The starting design is a nanobody of 117 residues, modelled against one face of archease, a protein known for assisting the tRNA ligase RtcB. It approaches with all three of its variable loops and a little of its framework. Everything here is computational: a structure prediction model's interface score, not a laboratory assay, decides whether a variant counts as better or worse.

Target, archease: MTYKYLEHEADVGILAIGKTLEEAFSEGAKAMFNVMVDIEGVGAKKEVGIKCKAKDIPALFVEWLNELINKRDVEEMFFSEFKVSVKKNEGYELTGKAIGEKINLDIHQVKTEVKAATYSGLKFEEKNKKYYLQCVLDI

Binder, starting design: QVQLQESGGGLVEAGGSLRLSCLGSGLDLSRFIVGWFRQAPGKEREFVASIGRIDGSTNYADSVKGRFTISRDNAKNTVYLQMSSLKPEDTAVYYCAGLSFSRGLVWGQGTQVTVSS

Structure prediction before any mutation:
């Protein structure tokens, strides 16, 4: 499916759209990393496991994005491909993979640093057989 | 003012050596991936070398591999570029750049290196 950037004064809003919830989560992650780096230049060479949970889907989306930021920092990697599985139990649990490579200032075209995904502008909608997720990134 | 401050540039004869320093002024460079870039007159800026934050892994442009060494001294908040076997083609303004989680990519003002034949 796709993602879009929303007009915002000092920060960046993202809107992720998918035919499935997992696709929307993937598109949100791509949008966030494309703020940080030209994602087209990030090779899909190494995968990193992701696990997080939250009480509802909007909160899970924020937790997903922030866990990806944490893995970027800990692994010193940029990511360009994402695989997501979401299970409902008492709340929601995400198991996923982020695929990318070690940060390389020779080849990676770094753009704007993302400090966090926030609860600002957070919306989740299911309409017209699609899933819409948006939030504001702290840059 | 918070920025990267390069030093150590100058005029040197071909075959000589020079060490550039990048000091974090108000920045903790241990939290940065640090790189050196250079720009010769009339040319685009090009990558020279970089050093990782966590494991100290290094990358070098092919044109300088084996001649230049990047290193980090966190106690002095400084990253070095040791240049050996210098060639006239190495003449450029050398820029230090750092990538961090809180500031993105930041640049120094540059230091001139001139290699005479």
């Amino acid at each position: 499916m796709t993602y879009k950037y929303l007009e915002h004064e000092a920060d960046v809003g993202i809107l992720a759209i998918g035919k499935t919830l997992e696709e929307a989560f993937s598109e949100g992650a791509k949008a966030m990393f494309n703020v940080m780096v030209d994602i087209e230049g990030v090779g899909a060479k190494k995968e990193v496991g992701i696990k997080c949970k939250a009480k509802d889907i909007p909160a899970l989306f924020v937790e997903w994005l922030n866990e990806l930021i944490n893995k970027r920092d800990v692994e010193e990697m940029f990511f360009s491909e994402f695989k997501v599985s979401v299970k409902k139990n008492e709340g929601y649990e995400l198991t996923g993979k982020a695929i990318g490579e070690k940060i390389n200032l020779d080849i990676h075209q770094v753009k704007t640093e993302v400090k966090a995904a926030t609860y600002s502008g957070l919306k989740f909608e299911e309409k017209n057989k699609k899933y819409y997720l948006q939030c504001v990134l702290d840059i | 003012q918070v920025q990267l401050q390069e030093s150590g540039g100058g005029l040197v004869e071909a075959g000589g050596s020079l060490r550039l320093s990048c000091l974090g002024s108000g920045l903790d460079l241990s939290r940065f991936i640090v790189g050196w870039f250079r720009q010769a007159p009339g040319k685009e800026r090009e990558f020279v070398a970089s050093i990782g934050r966590i494991d100290g892994s290094t990358n070098y442009a092919d044109s300088v591999k084996g001649r230049f060494t990047i290193s980090r001294d966190n106690a002095k908040n400084t990253v070095y570029l040791q240049m050996s076997s210098l060639k006239p083609e190495d003449t450029a303004v050398y820029y230090c750049a750092g990538l961090s989680f809180s500031r993105g990519l930041v640049w120094g003002q540059g230091t001139q290196v001139t290699v005479s034949s």

Numbering runs sequentially along each chain and follows no antibody scheme. In the first loop, Ile33 rests on the target's Glu76, Ile103 and Leu105. In the second, the side chain of Arg53 hydrogen-bonds to the backbone of target Asp73 and forms a salt bridge with target Glu76, while its own backbone hydrogen-bonds to Glu76 as well. Ile54 lies against target Val74 and Glu76. Asp55 pairs with target Lys102 but sits near the like-charged Glu76. In the third loop, Leu99 covers target Ile103 and Val110, Phe101 covers target Asp73, and Leu105 meets target Val110. Framework Phe47 adds contact with target Leu105 and Asp106.

The first variant combines isoleucine 54 to glutamate in the second loop with arginine 103 to proline in the third. For the binder in complex with archease, it is predicted to be an affinity-reducing change, so the incumbent stays. Ile54 had been resting on target Val74 and Glu76, and Arg103 had only grazed target Glu113. The model places neither replacement with confidence. A likely problem is glutamate's negative charge beside target Glu76, though the pair of mutations is not separated.

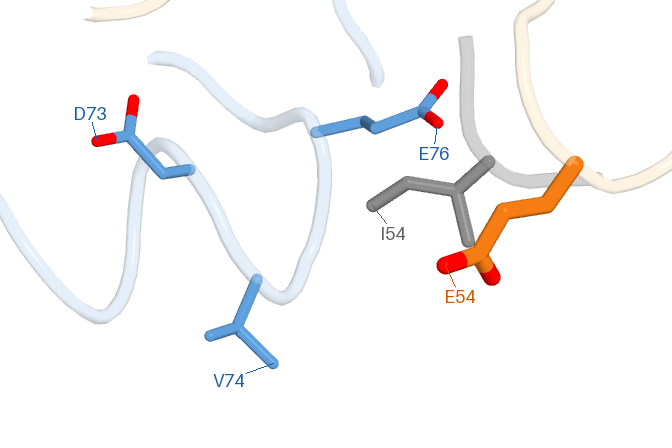
Isoleucine 54 to glutamate, with target Asp73, Val74 and Glu76; the old side chain is gray, the new one orange and the target's residues blue. These views use one predicted model apiece and draw its polar contacts as dashes; some don't hold up in repeat predictions, and the text doesn't count them.

Next comes serine 50 to lysine, in the second loop. Applied to the incumbent, it is predicted to disfavor binding strongly, and it is dropped. Ser50 makes only slight contact with target Leu105, and the model finds no reliable position for the lysine. A long, charged side chain probably suits this greasy neighbor poorly.

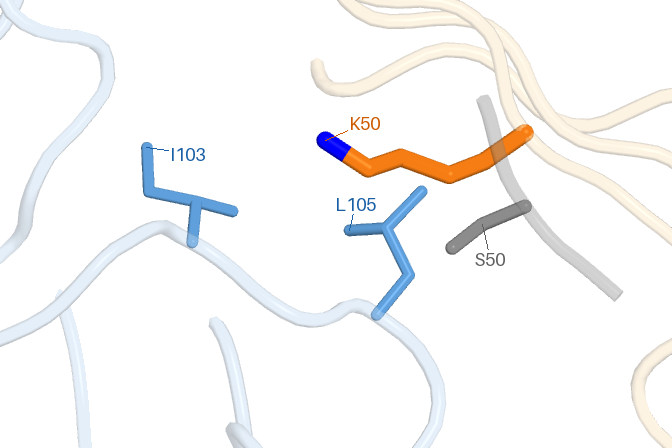
Serine 50 to lysine, with target Ile103 and Leu105.

Asparagine 59 to glutamate also falls in the second loop. The variant's predicted binding underperforms the incumbent, which is kept. Residue 59 lightly touches target Asn104 before and after. Elsewhere, Phe101 gains contact with target Ile103, while the binder's Leu105 loses target Val110. That lost hydrophobic contact may be part of the cost.

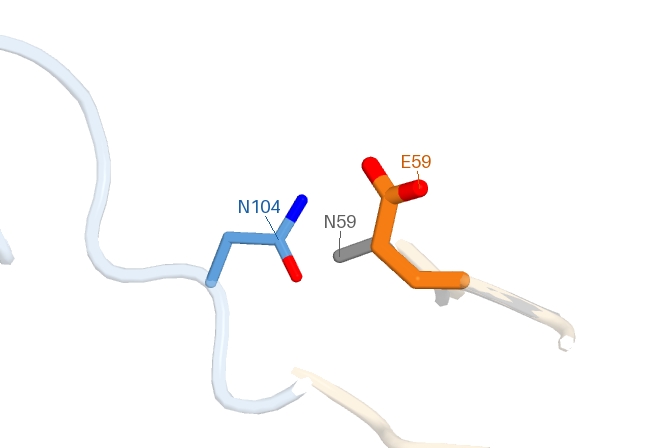
Asparagine 59 to glutamate, with target Asn104.

Another variant carries glycine 52 to lysine, arginine 53 to serine and arginine 103 to tryptophan. The model suggests that the trio leaves affinity for the target much lower than before, and the incumbent is unchanged. Gly52 had skimmed target Glu76, and Arg103 target Glu113; Arg53 had held target Asp73 and Glu76. None of the new side chains is placed confidently. Serine is too short and uncharged to replace arginine's interactions, which may contribute, but the three effects cannot be told apart.

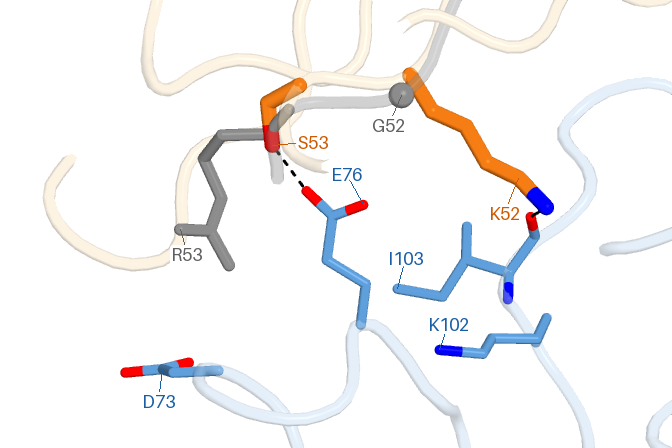
Arginine 53 to serine and glycine 52 to lysine, with target Asp73, Glu76, Lys102 and Ile103.

In the third loop, phenylalanine 101 is changed to arginine. With this mutation, the overall complex is predicted to be just as tightly bound, and the incumbent stays as it is. Phe101 lies on target Asp73; the arginine keeps that contact and adds target Ile69, but comes near the like-charged Arg72. The extra contact and the repulsion may roughly offset each other.

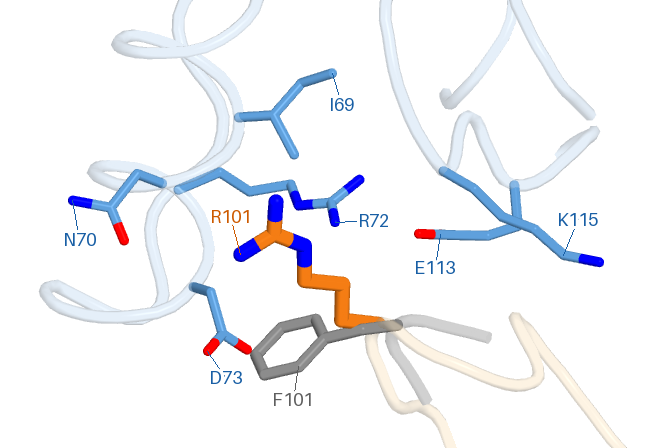
Phenylalanine 101 to arginine, with target Ile69, Asn70, Arg72, Asp73, Glu113 and Lys115.

One position along, serine 102 is changed to glycine. Predicted engagement of the target by this variant intensifies, and glycine 102 is carried forward. Ser102 had only brushed target Lys115, whereas the backbone of Gly102 hydrogen-bonds to target Glu113. Phe101 also gains contact with target Ile103. Glycine's lack of a side chain may let the backbone come close enough.

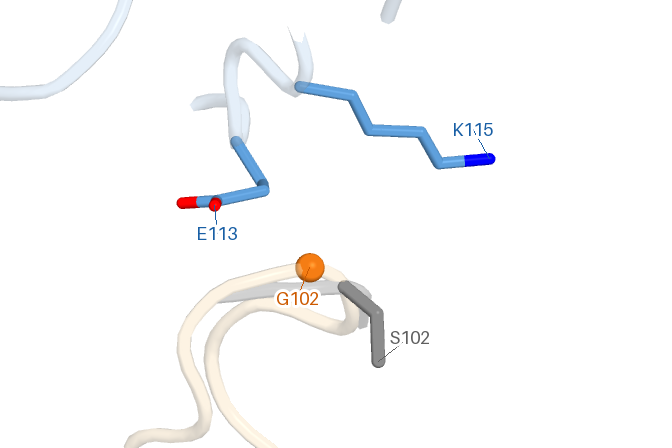
Serine 102 to glycine, with target Glu113 and Lys115.

On that background, arginine 53 to threonine, serine 100 to aspartate and glycine 104 to phenylalanine are tried together. The combination is predicted to be a strongly affinity-reducing change, and the incumbent holds. Arg53 had been bonded to target Asp73 and Glu76, while Ser100 and Gly104 were in light contact with target Glu113. All three replacements lack a dependable placement. Aspartate's charge near Glu113 is one plausible difficulty, but nothing here isolates it.

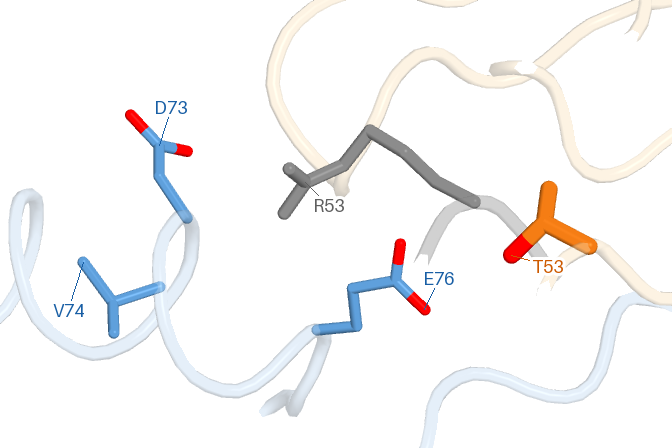
Arginine 53 to threonine, with target Asp73, Val74 and Glu76.

Glycine 52 to leucine is now paired with phenylalanine 101 to arginine. Applied to the incumbent, the pair is predicted to favor binding, and both mutations are carried forward. Leu52 reaches target Glu76 and Lys102, where glycine had little contact. Arg101 gives up target Ile103 but forms a salt bridge with target Asp73 and a hydrogen bond to target Asn70, despite nearby Arg72. In exchange, Ile33 loses contact with target Glu76, and Arg53 loses its salt bridge there. Arginine 101 alone was neutral before glycine 102 arrived, so leucine 52 may matter, but the credit remains shared.

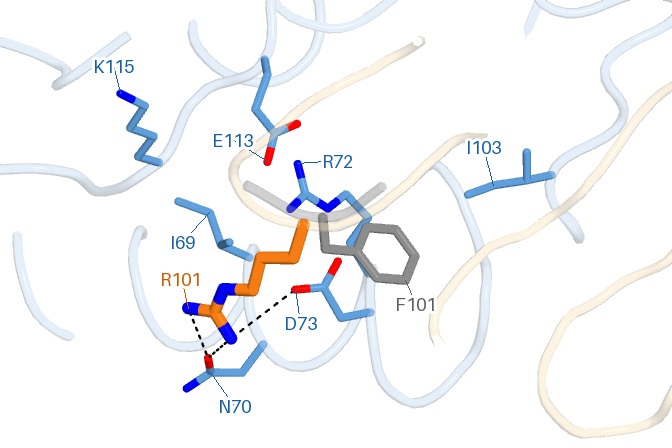
Phenylalanine 101 to arginine, with target Ile69, Asn70, Arg72, Asp73, Ile103, Glu113 and Lys115.

The following variant joins leucine 52 to phenylalanine with a return of glycine 102 to serine. Its predicted binding underperforms the incumbent, which keeps Leu52 and Gly102. Phe52 holds target Glu76 and Lys102 and adds Ile103, and Arg101 gains target Ile69. Ser102, however, loses the backbone hydrogen bond to target Glu113. That loss may outweigh the added contact, although the two mutations are tested only together.

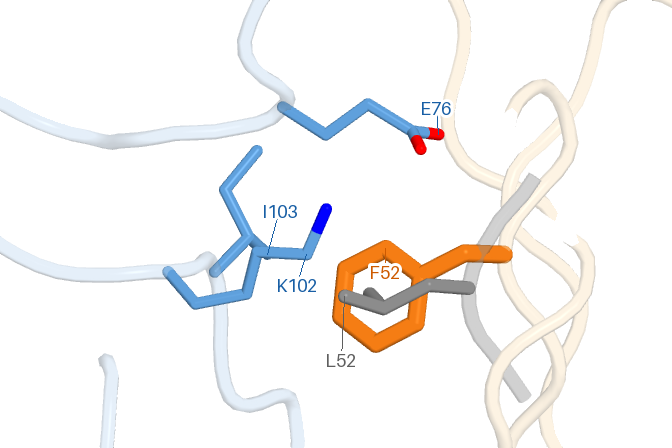
Leucine 52 to phenylalanine, with target Glu76, Lys102 and Ile103.

Serine 100 to glycine is tested by itself. The model suggests that it leaves affinity for the target lower than before, so serine 100 remains. Either residue makes only a glancing contact with target Glu113, and Asn59 even gains a hydrogen bond to target Asn104. The contacts do not explain the decline.

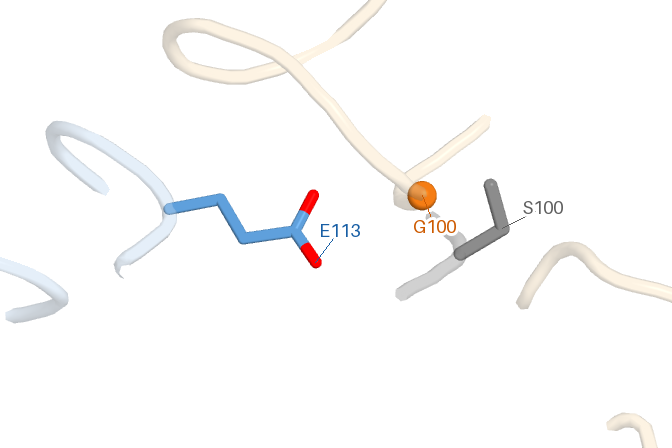
Serine 100 to glycine, with target Glu113.

Arginine 53 to leucine returns to the second loop. With this mutation, the overall complex is predicted to be more loosely bound, and arginine stays. Leu53 retains the backbone hydrogen bond to target Glu76 but loses the side-chain bond to the backbone of target Asp73. Arg101 also loses its bond to target Asn70, while Asn59 gains one to target Asn104. Leucine's nonpolar side chain cannot replace arginine's hydrogen bond, a likely part of the cost.

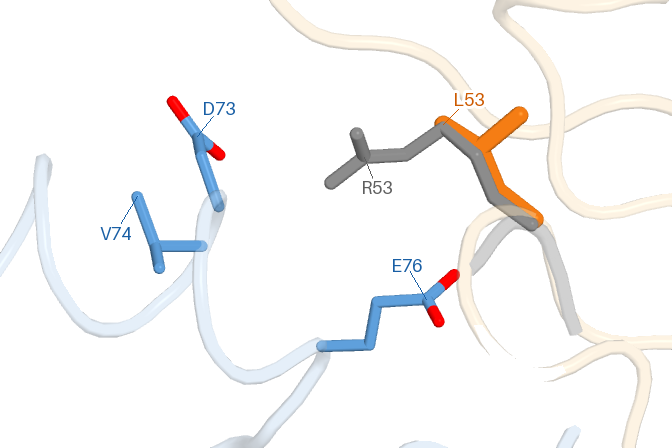
Arginine 53 to leucine, with target Asp73, Val74 and Glu76.

Arginine 103 to tyrosine comes next, in the third loop. Predicted engagement of the target by this variant intensifies, and tyrosine 103 is carried forward. Arg103 had barely reached target Glu113, and Tyr103 makes no lasting contact at all. Asn59 gains a hydrogen bond to target Asn104, but the same gain accompanied two weaker variants. The contacts therefore leave this improvement unexplained.

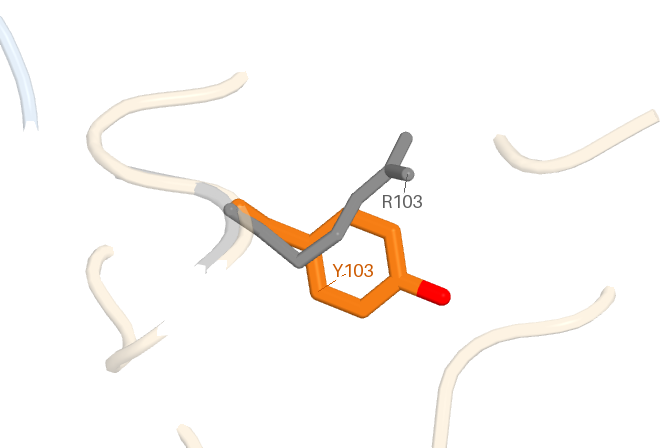
Arginine 103 to tyrosine, with no target residue close enough to be drawn.

Aspartate 55 to lysine reverses a charge in the second loop. It is predicted to be an affinity-reducing change, and the incumbent keeps aspartate. Asp55 forms a salt bridge with target Lys102 while sitting near the like-charged Glu76. Lys55 only brushes Glu76, and the pairing with Lys102 is gone, which may explain the drop.

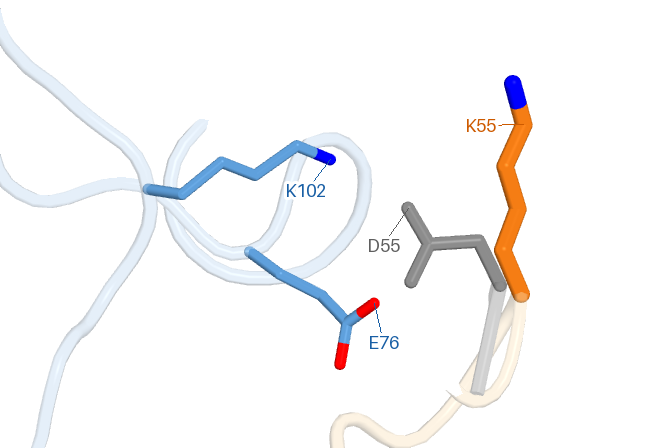
Aspartate 55 to lysine, with target Glu76 and Lys102.

Three mutations then arrive together: isoleucine 33 to leucine, isoleucine 54 to threonine and serine 100 to glycine. Applied to the incumbent, they are predicted to favor binding, and all three are carried forward. Leu33 keeps target Ile103 and Leu105 and adds Glu76. Thr54 gives up target Val74 but adds a side-chain hydrogen bond to Glu76, keeping its backbone bond there. Arg53 also gains contact with Glu76. Against this, Asp55 loses its salt bridge with target Lys102, and Asn59 its bond to target Asn104. Threonine's polar side chain may suit Glu76 better than isoleucine's, but no single mutation earns the credit.

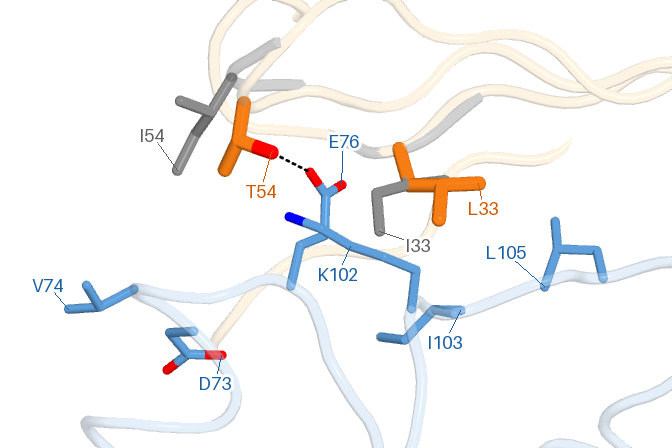
Isoleucine 54 to threonine and isoleucine 33 to leucine, with target Asp73, Val74, Glu76, Lys102, Ile103 and Leu105.

Leucine 52 to glutamate is combined with tyrosine 103 to tryptophan. The variant's predicted binding falls far below the incumbent's, and neither mutation is kept. Leu52 had covered target Glu76 and Lys102, while Tyr103 had only grazed target Glu113. Neither new side chain has a trustworthy position. Glutamate's charge near Glu76 is a possible cause, unseparated from the tryptophan.

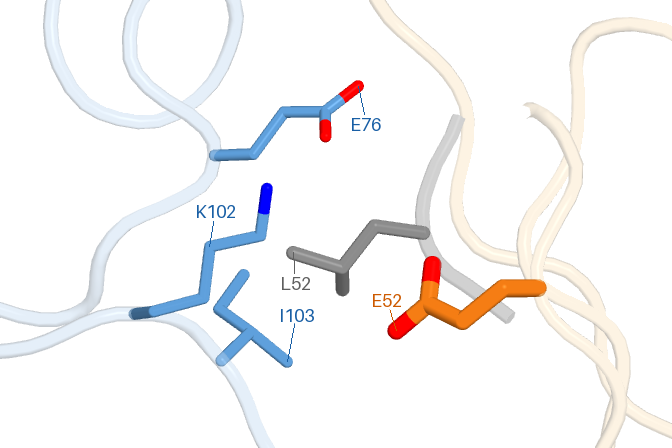
Leucine 52 to glutamate, with target Glu76, Lys102 and Ile103.

The overall best is therefore the design with leucine 33, leucine 52, threonine 54, glycine 100, arginine 101, glycine 102 and tyrosine 103. It is predicted to bind far better than the starting design.

Binder, best design: QVQLQESGGGLVEAGGSLRLSCLGSGLDLSRFLVGWFRQAPGKEREFVASILRTDGSTNYADSVKGRFTISRDNAKNTVYLQMSSLKPEDTAVYYCAGLGRGYGLVWGQGTQVTVSS

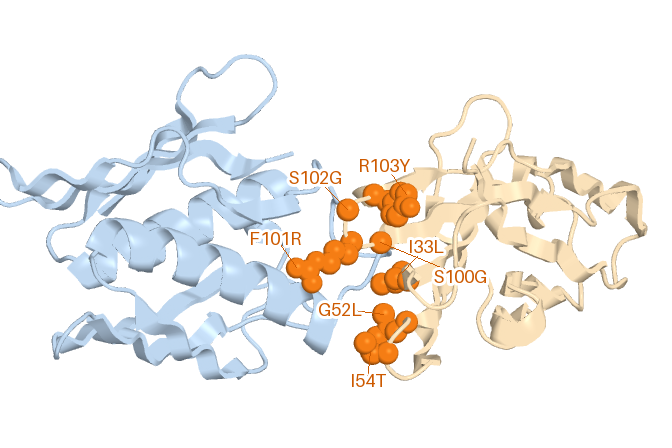
The whole complex, with the target pale blue, the binder pale orange and the side chains that differ from the start shown as orange spheres.

For this face of archease, the predictions favor a hydrophobic core edged with well-placed polar groups. Leu33, Leu99, Leu105 and framework Phe37 and Phe47 supply the core, over target Ile103, Leu105 and Val110. At position 52, leucine appears in the best design; lysine and glutamate appear only in much weaker combinations, and phenylalanine's own effect is unclear.

Position 53 favors arginine, whose side chain bonds to the backbone of target Asp73: leucine alone weakens predicted binding, and serine and threonine occur only in poor combinations. Threonine at 54 offers target Glu76 a hydrogen bond, while glutamate there looks risky. Arginine at 101 can pair with target Asp73, though its benefit appears only alongside leucine 52. Glycine at 102 has the clearest support, since it helps alone and brings a backbone bond to target Glu113.

Some advice stays tentative. Aspartate 55 is preferable to lysine, yet its salt bridge is absent from the best design. Glycine 100 hurts alone but belongs to a successful trio. Tyrosine 103 helps for no visible reason, while tryptophan there appears only in much weaker combinations. What the predictions most consistently disfavor is lysine at 50, glutamate at 59, and the loss of arginine 53; extra negative charge near target Glu76 or Glu113 also deserves caution.